# A nanobody against the helical face of YmgB/AriR

A glutamate sits in the middle of a helical face of YmgB/AriR, a biofilm development protein from Pseudomonadota, with leucines and other nonpolar residues close by. A nanobody was mutated against this face, and each mutant was compared with the parent, the best design up to that point. All structures and binding changes came from computational predictions, not measurements.

Target: MSIHYLTDSETQNLEKVSIVLGRCVIDLLVRKKIVNTDNILSQIVAEMEKSSDSDEFQLYRTTLEFVGTLSK

Starting nanobody: QVQLVESGGGLVQAGGSLRLSCAASGRTSDINSMGWFRQAQGKEREFVATILVNVGFKYYTNSVKGRFTISRDDATNTVYLQMNSLKPEDTAIYYCAASVISLGYGGGIREGEYYWGQGTQVTVSS

Predicted starting complex, target first:
Amino acid sequence: MSIHYLTDSETQNLEKVSIVLGRCVIDLLVRKKIVNTDNILSQIVAEMEKSSDSDEFQLYRTTLEFVGTLSK
Amino acid sequence: QVQLVESGGGLVQAGGSLRLSCAASGRTSDINSMGWFRQAQGKEREFVATILVNVGFKYYTNSVKGRFTISRDDATNTVYLQMNSLKPEDTAIYYCAASVISLGYGGGIREGEYYWGQGTQVTVSS
């Protein structure tokens, strides 16, 4: 009975997080840095520090928490 | 449900130090991050510091870098904020915060919840 599909909200959140994460990985590759968890987290923080928009700030925080939760 | 209890606030002279504590209880296994926000009179609540529980990664707002240190005791689910070189502009109510982020089936992200403590007053006099 309970087949669970992503809601529209869950899909939109994943898409937004994926865009931020993708930009951060691309930035690391362009700068010839190792793609690892610490560098990804540090790059997300660097982008967050440039943000003056509260919605954008919250997206970066969500992305940090997503990466941190899934990393072991 | 997660409950957060702060302690350690008070009155201190500029240049002084305080250490804030926040103990988490309840369903603490769901917590993704713990951290601190602050709210000065007449201003919006602002981010101060966070630790990502799973990986131990820490990050801070720019105005406190080098002066404040966040840390966490895994055994007691307690987070600390060591505040050094305090300035009058650090005067605020400091709130402990914990976040829970839930993954849906297939890796989707549900809207996260924030849990807040009652706050502890930090007053820095010149």

Numbering is sequential along each chain, rather than by an antibody scheme. All mutations were in the binder.

## The loops around target Glu65

In simulations of the complex, the Leu52Ile mutant was predicted to bind less favorably than the parent. Leu52, in CDR2, had rested against target Leu41, Leu64 and Glu65, whereas isoleucine met Leu64 and Gly68. Branching nearer the backbone probably left it unable to reach Leu41.

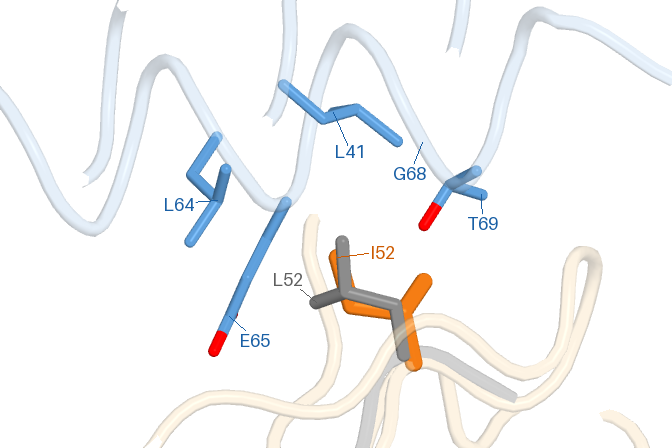
Leu52Ile beside target Leu41, Leu64 and Glu65, with the old side chain gray, the new one orange and target residues blue. In every panel, a dashed line is a polar contact in that particular model; the text goes by what most predictions agree on, which may be fewer bonds.

Asn32Thr/Leu52His/Ile109Tyr was predicted to be highly detrimental to binding, and no reliable complex emerged. In the parent, Ile109 of CDR3 lay against target Leu14, Val17 and Phe66. Tyrosine may have crowded that patch, but either accompanying mutation could have been responsible.

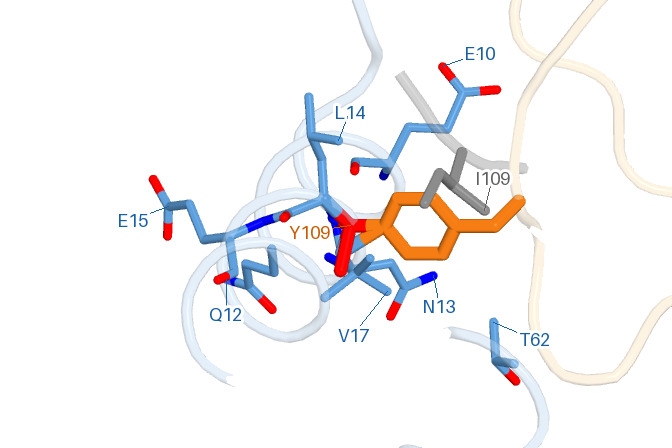
Ile109Tyr near target Asn13, Leu14 and Val17.

With Phe57Leu/Gly108Phe/Glu111Lys, the modelled binder appeared to bind far less tightly and could not be placed with confidence. The binder's Phe57, in CDR2, had covered target Leu41, Ser42 and Val45, while CDR3 residues 108 and 111 only grazed the target. A smaller side chain at 57, added bulk and a charge reversal were all possible causes.

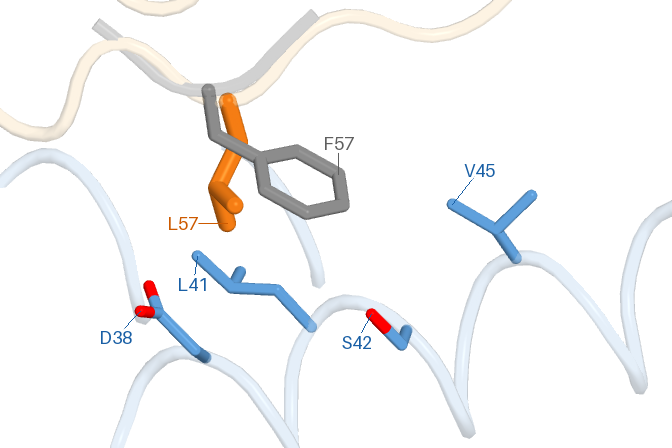
Phe57Leu, superposed on the parent's pose, near target Leu41, Ser42 and Val45.

The Asn32Val mutant was computed to bind more favorably and became the parent. This CDR1 position traded a hydrogen bond to target Thr69 for packing against Glu65 and Thr69, and the binder's framework Phe37 gained contact with target Phe57. The added packing probably outweighed the lost bond.

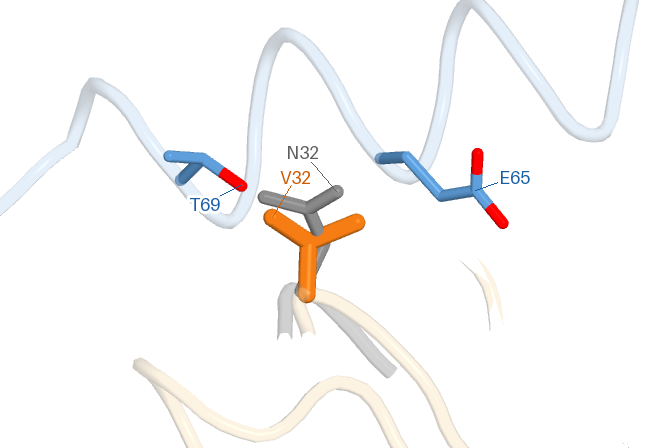
Asn32Val beside target Glu65 and Thr69.

Applied to this new parent, Leu52Ile was predicted to be detrimental. Isoleucine kept target Leu64 and Glu65 and added Gly68, but again missed Leu41. The same loss in both backgrounds suggested that leucine's shape mattered as well as its hydrophobicity.

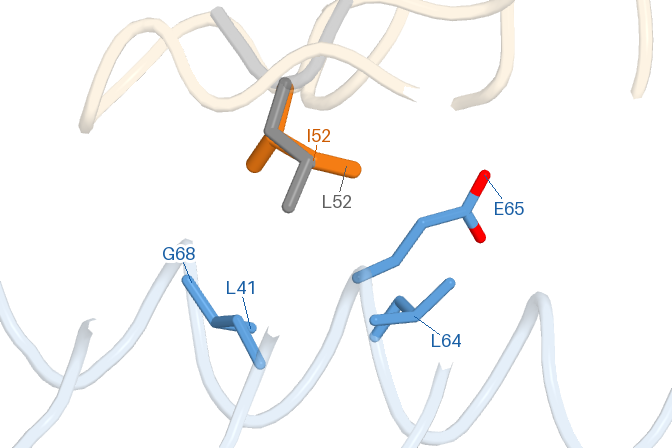
Leu52Ile among target Leu41, Leu64, Glu65 and Gly68.

## The tip of CDR2 and the target's C-terminus

With Asn54Phe/Val55Gly/Ser99Thr, modelled binding was much weaker, and the arrangement of the complex was uncertain. Binder Asn54 had hydrogen-bonded to the backbone of target Gly68 and Thr69, which a phenylalanine side chain cannot do. Glycine also removed the side chain that met target Gly68 and Lys72, so no single cause stood out.

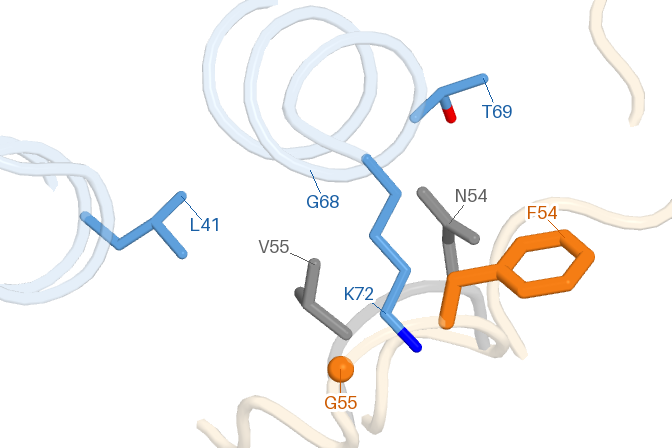
Asn54Phe/Val55Gly, overlaid on the parent's pose, near target Gly68, Thr69 and Lys72.

In simulations, Val32Thr/Asn54Ser/Ser99Tyr was predicted to bind far less favorably than the parent. Thr32 hydrogen-bonded to target Glu65, and Ser54 kept the backbone bond to Gly68 but not to Thr69. In CDR3, Tyr99 replaced serine's bonds to target Arg61 and Glu65 with a bond to Thr62 and packing on Glu65. Binder Phe37 lost target Phe57 and Arg61, suggesting that the new polar contacts came at the expense of packing.

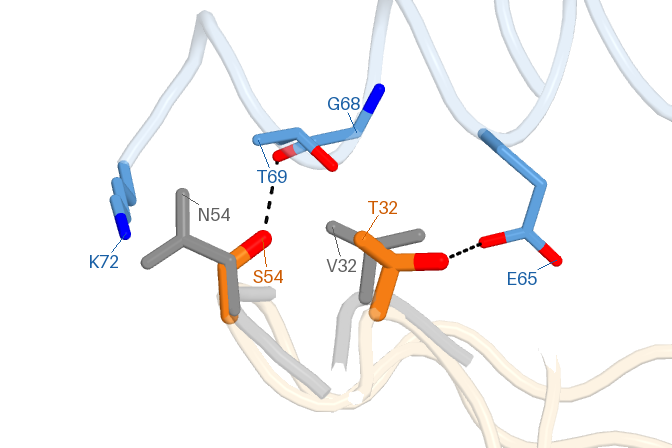
Asn54Ser and Val32Thr near target Glu65, Gly68, Thr69 and Lys72.

Val32Ala/Asn54His/Tyr59Glu was predicted to harm binding severely and gave no dependable structure. Tyr59, in CDR2, had lain across target Val45, Met48 and Leu64, an unpromising place for a carboxylate. Shrinking residue 32 and altering the backbone-binding Asn54 may also have contributed.

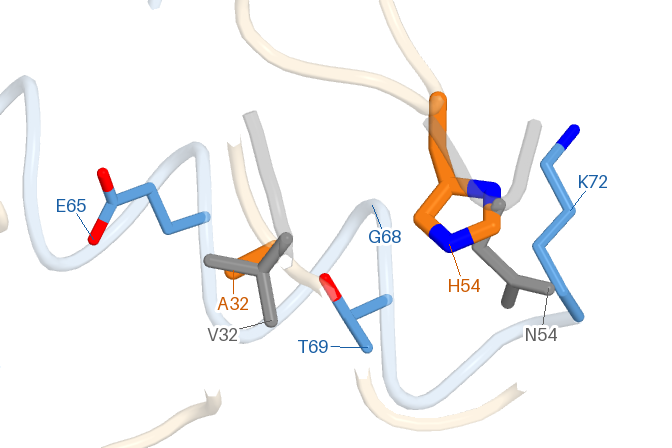
Asn54His and Val32Ala near target Glu65, Gly68, Thr69 and Lys72.

## The patch around target Leu41 and Val45

With Leu52Glu/Asn54Asp/Phe57Ile, the binder was expected to hold the target far more loosely, and its position was unresolved. On the parent's geometry, Glu52 would have put a negative charge between target leucines and beside Glu65. Asp54 also lacked an amide to donate hydrogen bonds, and Ile57 offered less surface than the ring. Their effects could not be separated.

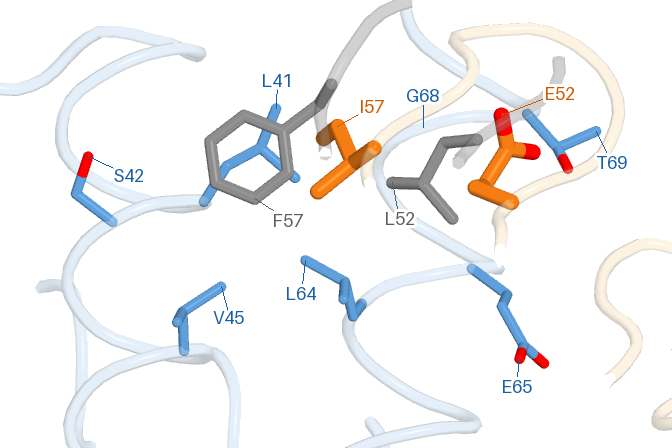
Leu52Glu and Phe57Ile near target Leu41, Val45, Leu64 and Glu65.

The Tyr59Gly mutant was computed to bind less favorably than the parent. Where tyrosine had covered target Val45, Met48 and Leu64, glycine only brushed Val45, and the salt bridge from framework Lys65 to target Glu49 disappeared. Binder Phe47 picked up target Met48, but apparently could not make up for the missing ring.

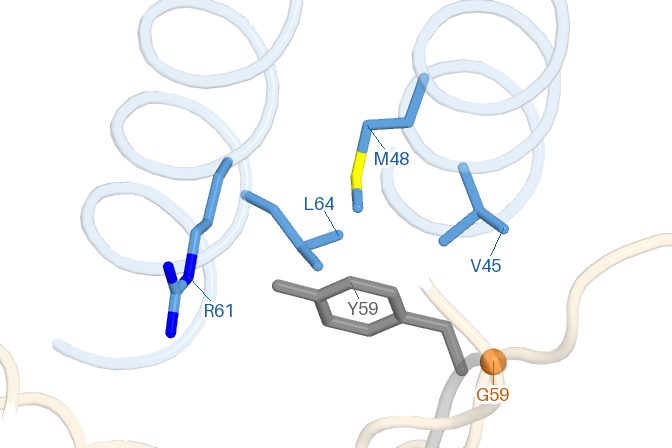
Tyr59Gly beside target Val45, Met48, Arg61 and Leu64.

## Where the loops met the target's last helix

Val55Asp/Phe57Ile/Ser99Lys was predicted to be strongly detrimental, with no trustworthy docking. Binder Ser99 had hydrogen-bonded to target Arg61 and Glu65. Lysine might pair with the glutamate, but would bring a long, positive side chain near the arginine. The nonpolar contacts of binder residues 55 and 57 were also at risk.

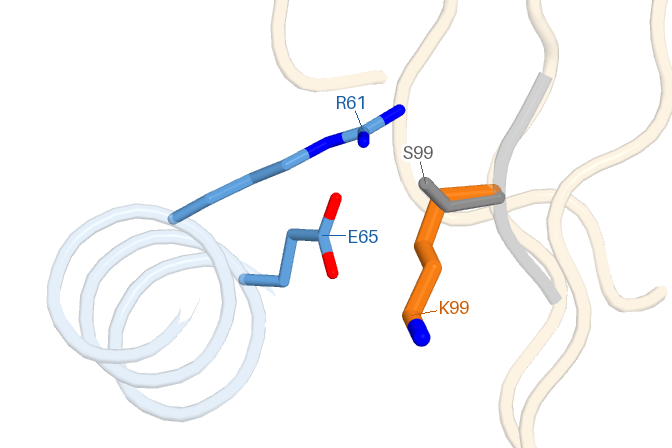
Ser99Lys, superposed on the parent's pose, beside target Arg61 and Glu65.

With Val55Met/Leu103Val/Gly107Val, predicted binding fell sharply and the interface was ill defined. Leu103 of CDR3 had reached target Phe66 and Leu70, which valine may have been too short to do. Added bulk at binder position 55, by target Gly68, or at 107, by Leu14, was also a possible cause.

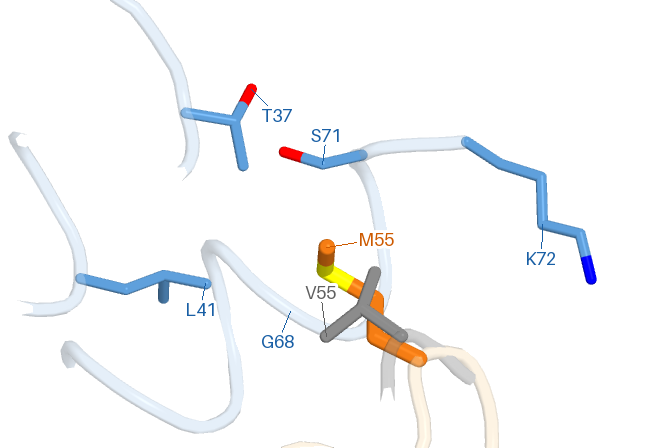
Val55Met near target Gly68, Ser71 and Lys72.

In simulations, Val32Leu/Phe57Val/Ile101His was predicted to bind much less favorably and found no convincing orientation. Binder Val32 and the CDR3 residue Ile101 had both rested against target Glu65, while binder Phe57 covered Leu41 and Val45. Reshaping both areas at once may have spoiled the fit.

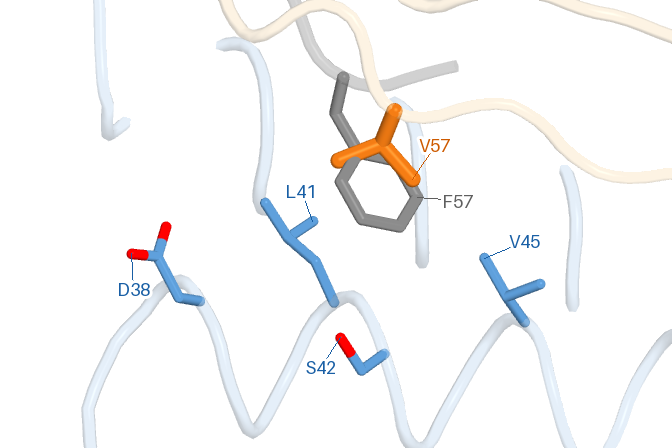
Phe57Val near target Asp38, Leu41, Ser42 and Val45.

Ser29Phe/Val32Asn/Val55Ile was predicted to weaken binding greatly. Residue 29, in CDR1, made no lasting target contact before or after. Asn32 restored its bond to target Thr69, and Ile55 kept Gly68 while exchanging Lys72 for Ser71. Binder Leu52 lost target Leu41, and binder Phe37 lost target Phe57. These losses, and the reversal of a favorable mutation, may explain part of the decline.

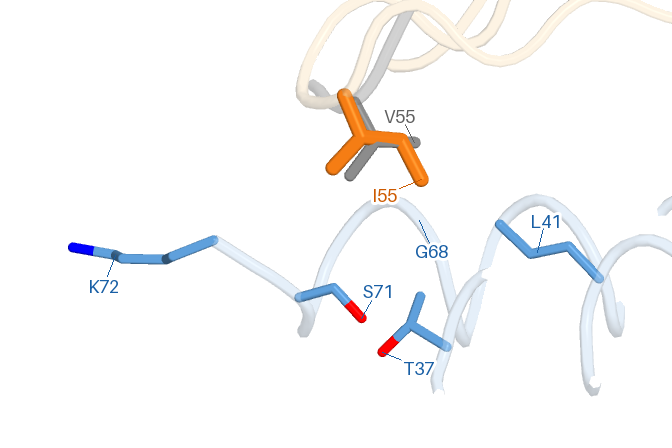
Val55Ile near target Leu41, Gly68, Ser71 and Lys72.

## The edges of the interface

With Val55Asn/Tyr59Arg/Gly108Ala, the modelled binder held far less tightly and could not be positioned reliably. Arginine would have brought charge to the patch of target Val45, Met48 and Leu64, close to Arg61. The polar residue at 55 and the loss of a flexible glycine were not tested separately.

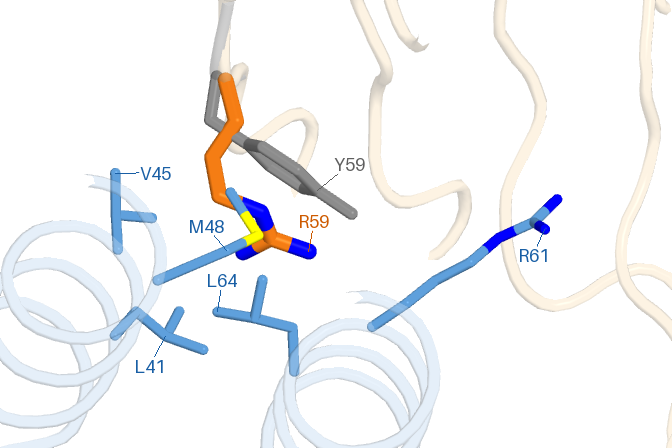
Tyr59Arg, overlaid on the parent's pose, near target Val45, Met48, Arg61 and Leu64.

In simulations, Asp30Ser/Val32Ser/Glu111Asp was predicted to bind more favorably and became the parent. Residue 30, in CDR1, had no persistent target contact in either form, and Ser32 exchanged valine's packing for a hydrogen bond to target Thr69. Glu111 had merely skimmed target Asn13, whereas the shorter Asp111 hydrogen-bonded to Ser9 and Asn13. Binder Ile109 also gained a backbone-to-backbone bond with target Glu10. CDR3 may therefore have been better anchored, although no mutation was isolated.

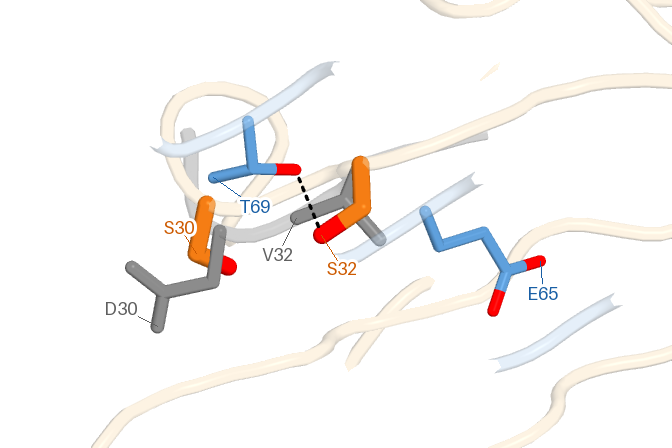
Val32Ser and Asp30Ser, with target Glu65 and Thr69.

## The interface as a whole

That mutant was the best overall, carrying Asp30Ser/Asn32Ser/Glu111Asp relative to the start. It was predicted to bind far better than the starting nanobody, with a confidently modelled interface.

Final nanobody: QVQLVESGGGLVQAGGSLRLSCAASGRTSSISSMGWFRQAQGKEREFVATILVNVGFKYYTNSVKGRFTISRDDATNTVYLQMNSLKPEDTAIYYCAASVISLGYGGGIRDGEYYWGQGTQVTVSS

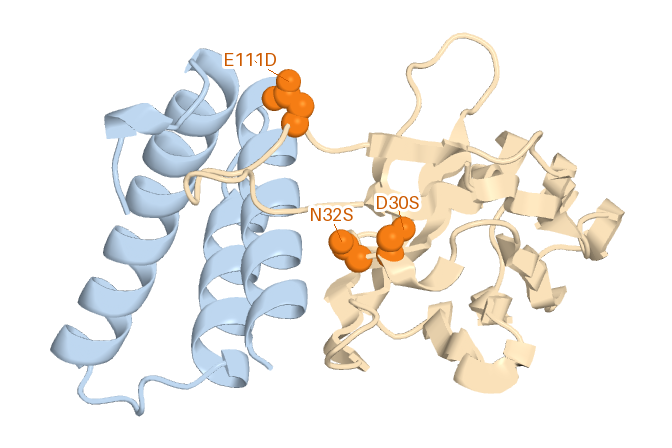
The final complex, with the target pale blue, the binder pale orange and side chains that differ from the start as orange spheres.

The predictions favored nonpolar coverage of target Leu41, Val45, Met48 and Leu64 by binder Leu52, Phe57 and Tyr59. The evidence was clearest for leucine over isoleucine at 52 and tyrosine over glycine at 59. Binder Ile109 and Leu103 covered further nonpolar surface at target Leu14, Val17, Phe66 and Leu70, while framework Phe37 and Phe47 met target Phe57.

Around these patches, the favored design used compact polar side chains: binder Ser33 and Ser99 to target Glu65, Asn54 to the Thr69 backbone, and Asp111 to Ser9 and Asn13. Position 32 accommodated either valine packing against Thr69 or, alongside other mutations, serine bonding to it.

The predictions argued against removing the aromatic rings at binder positions 57 and 59, putting charge on the nonpolar patches, or enlarging Ser99. Apart from Tyr59Gly, those warnings rested on combined mutations and were less certain.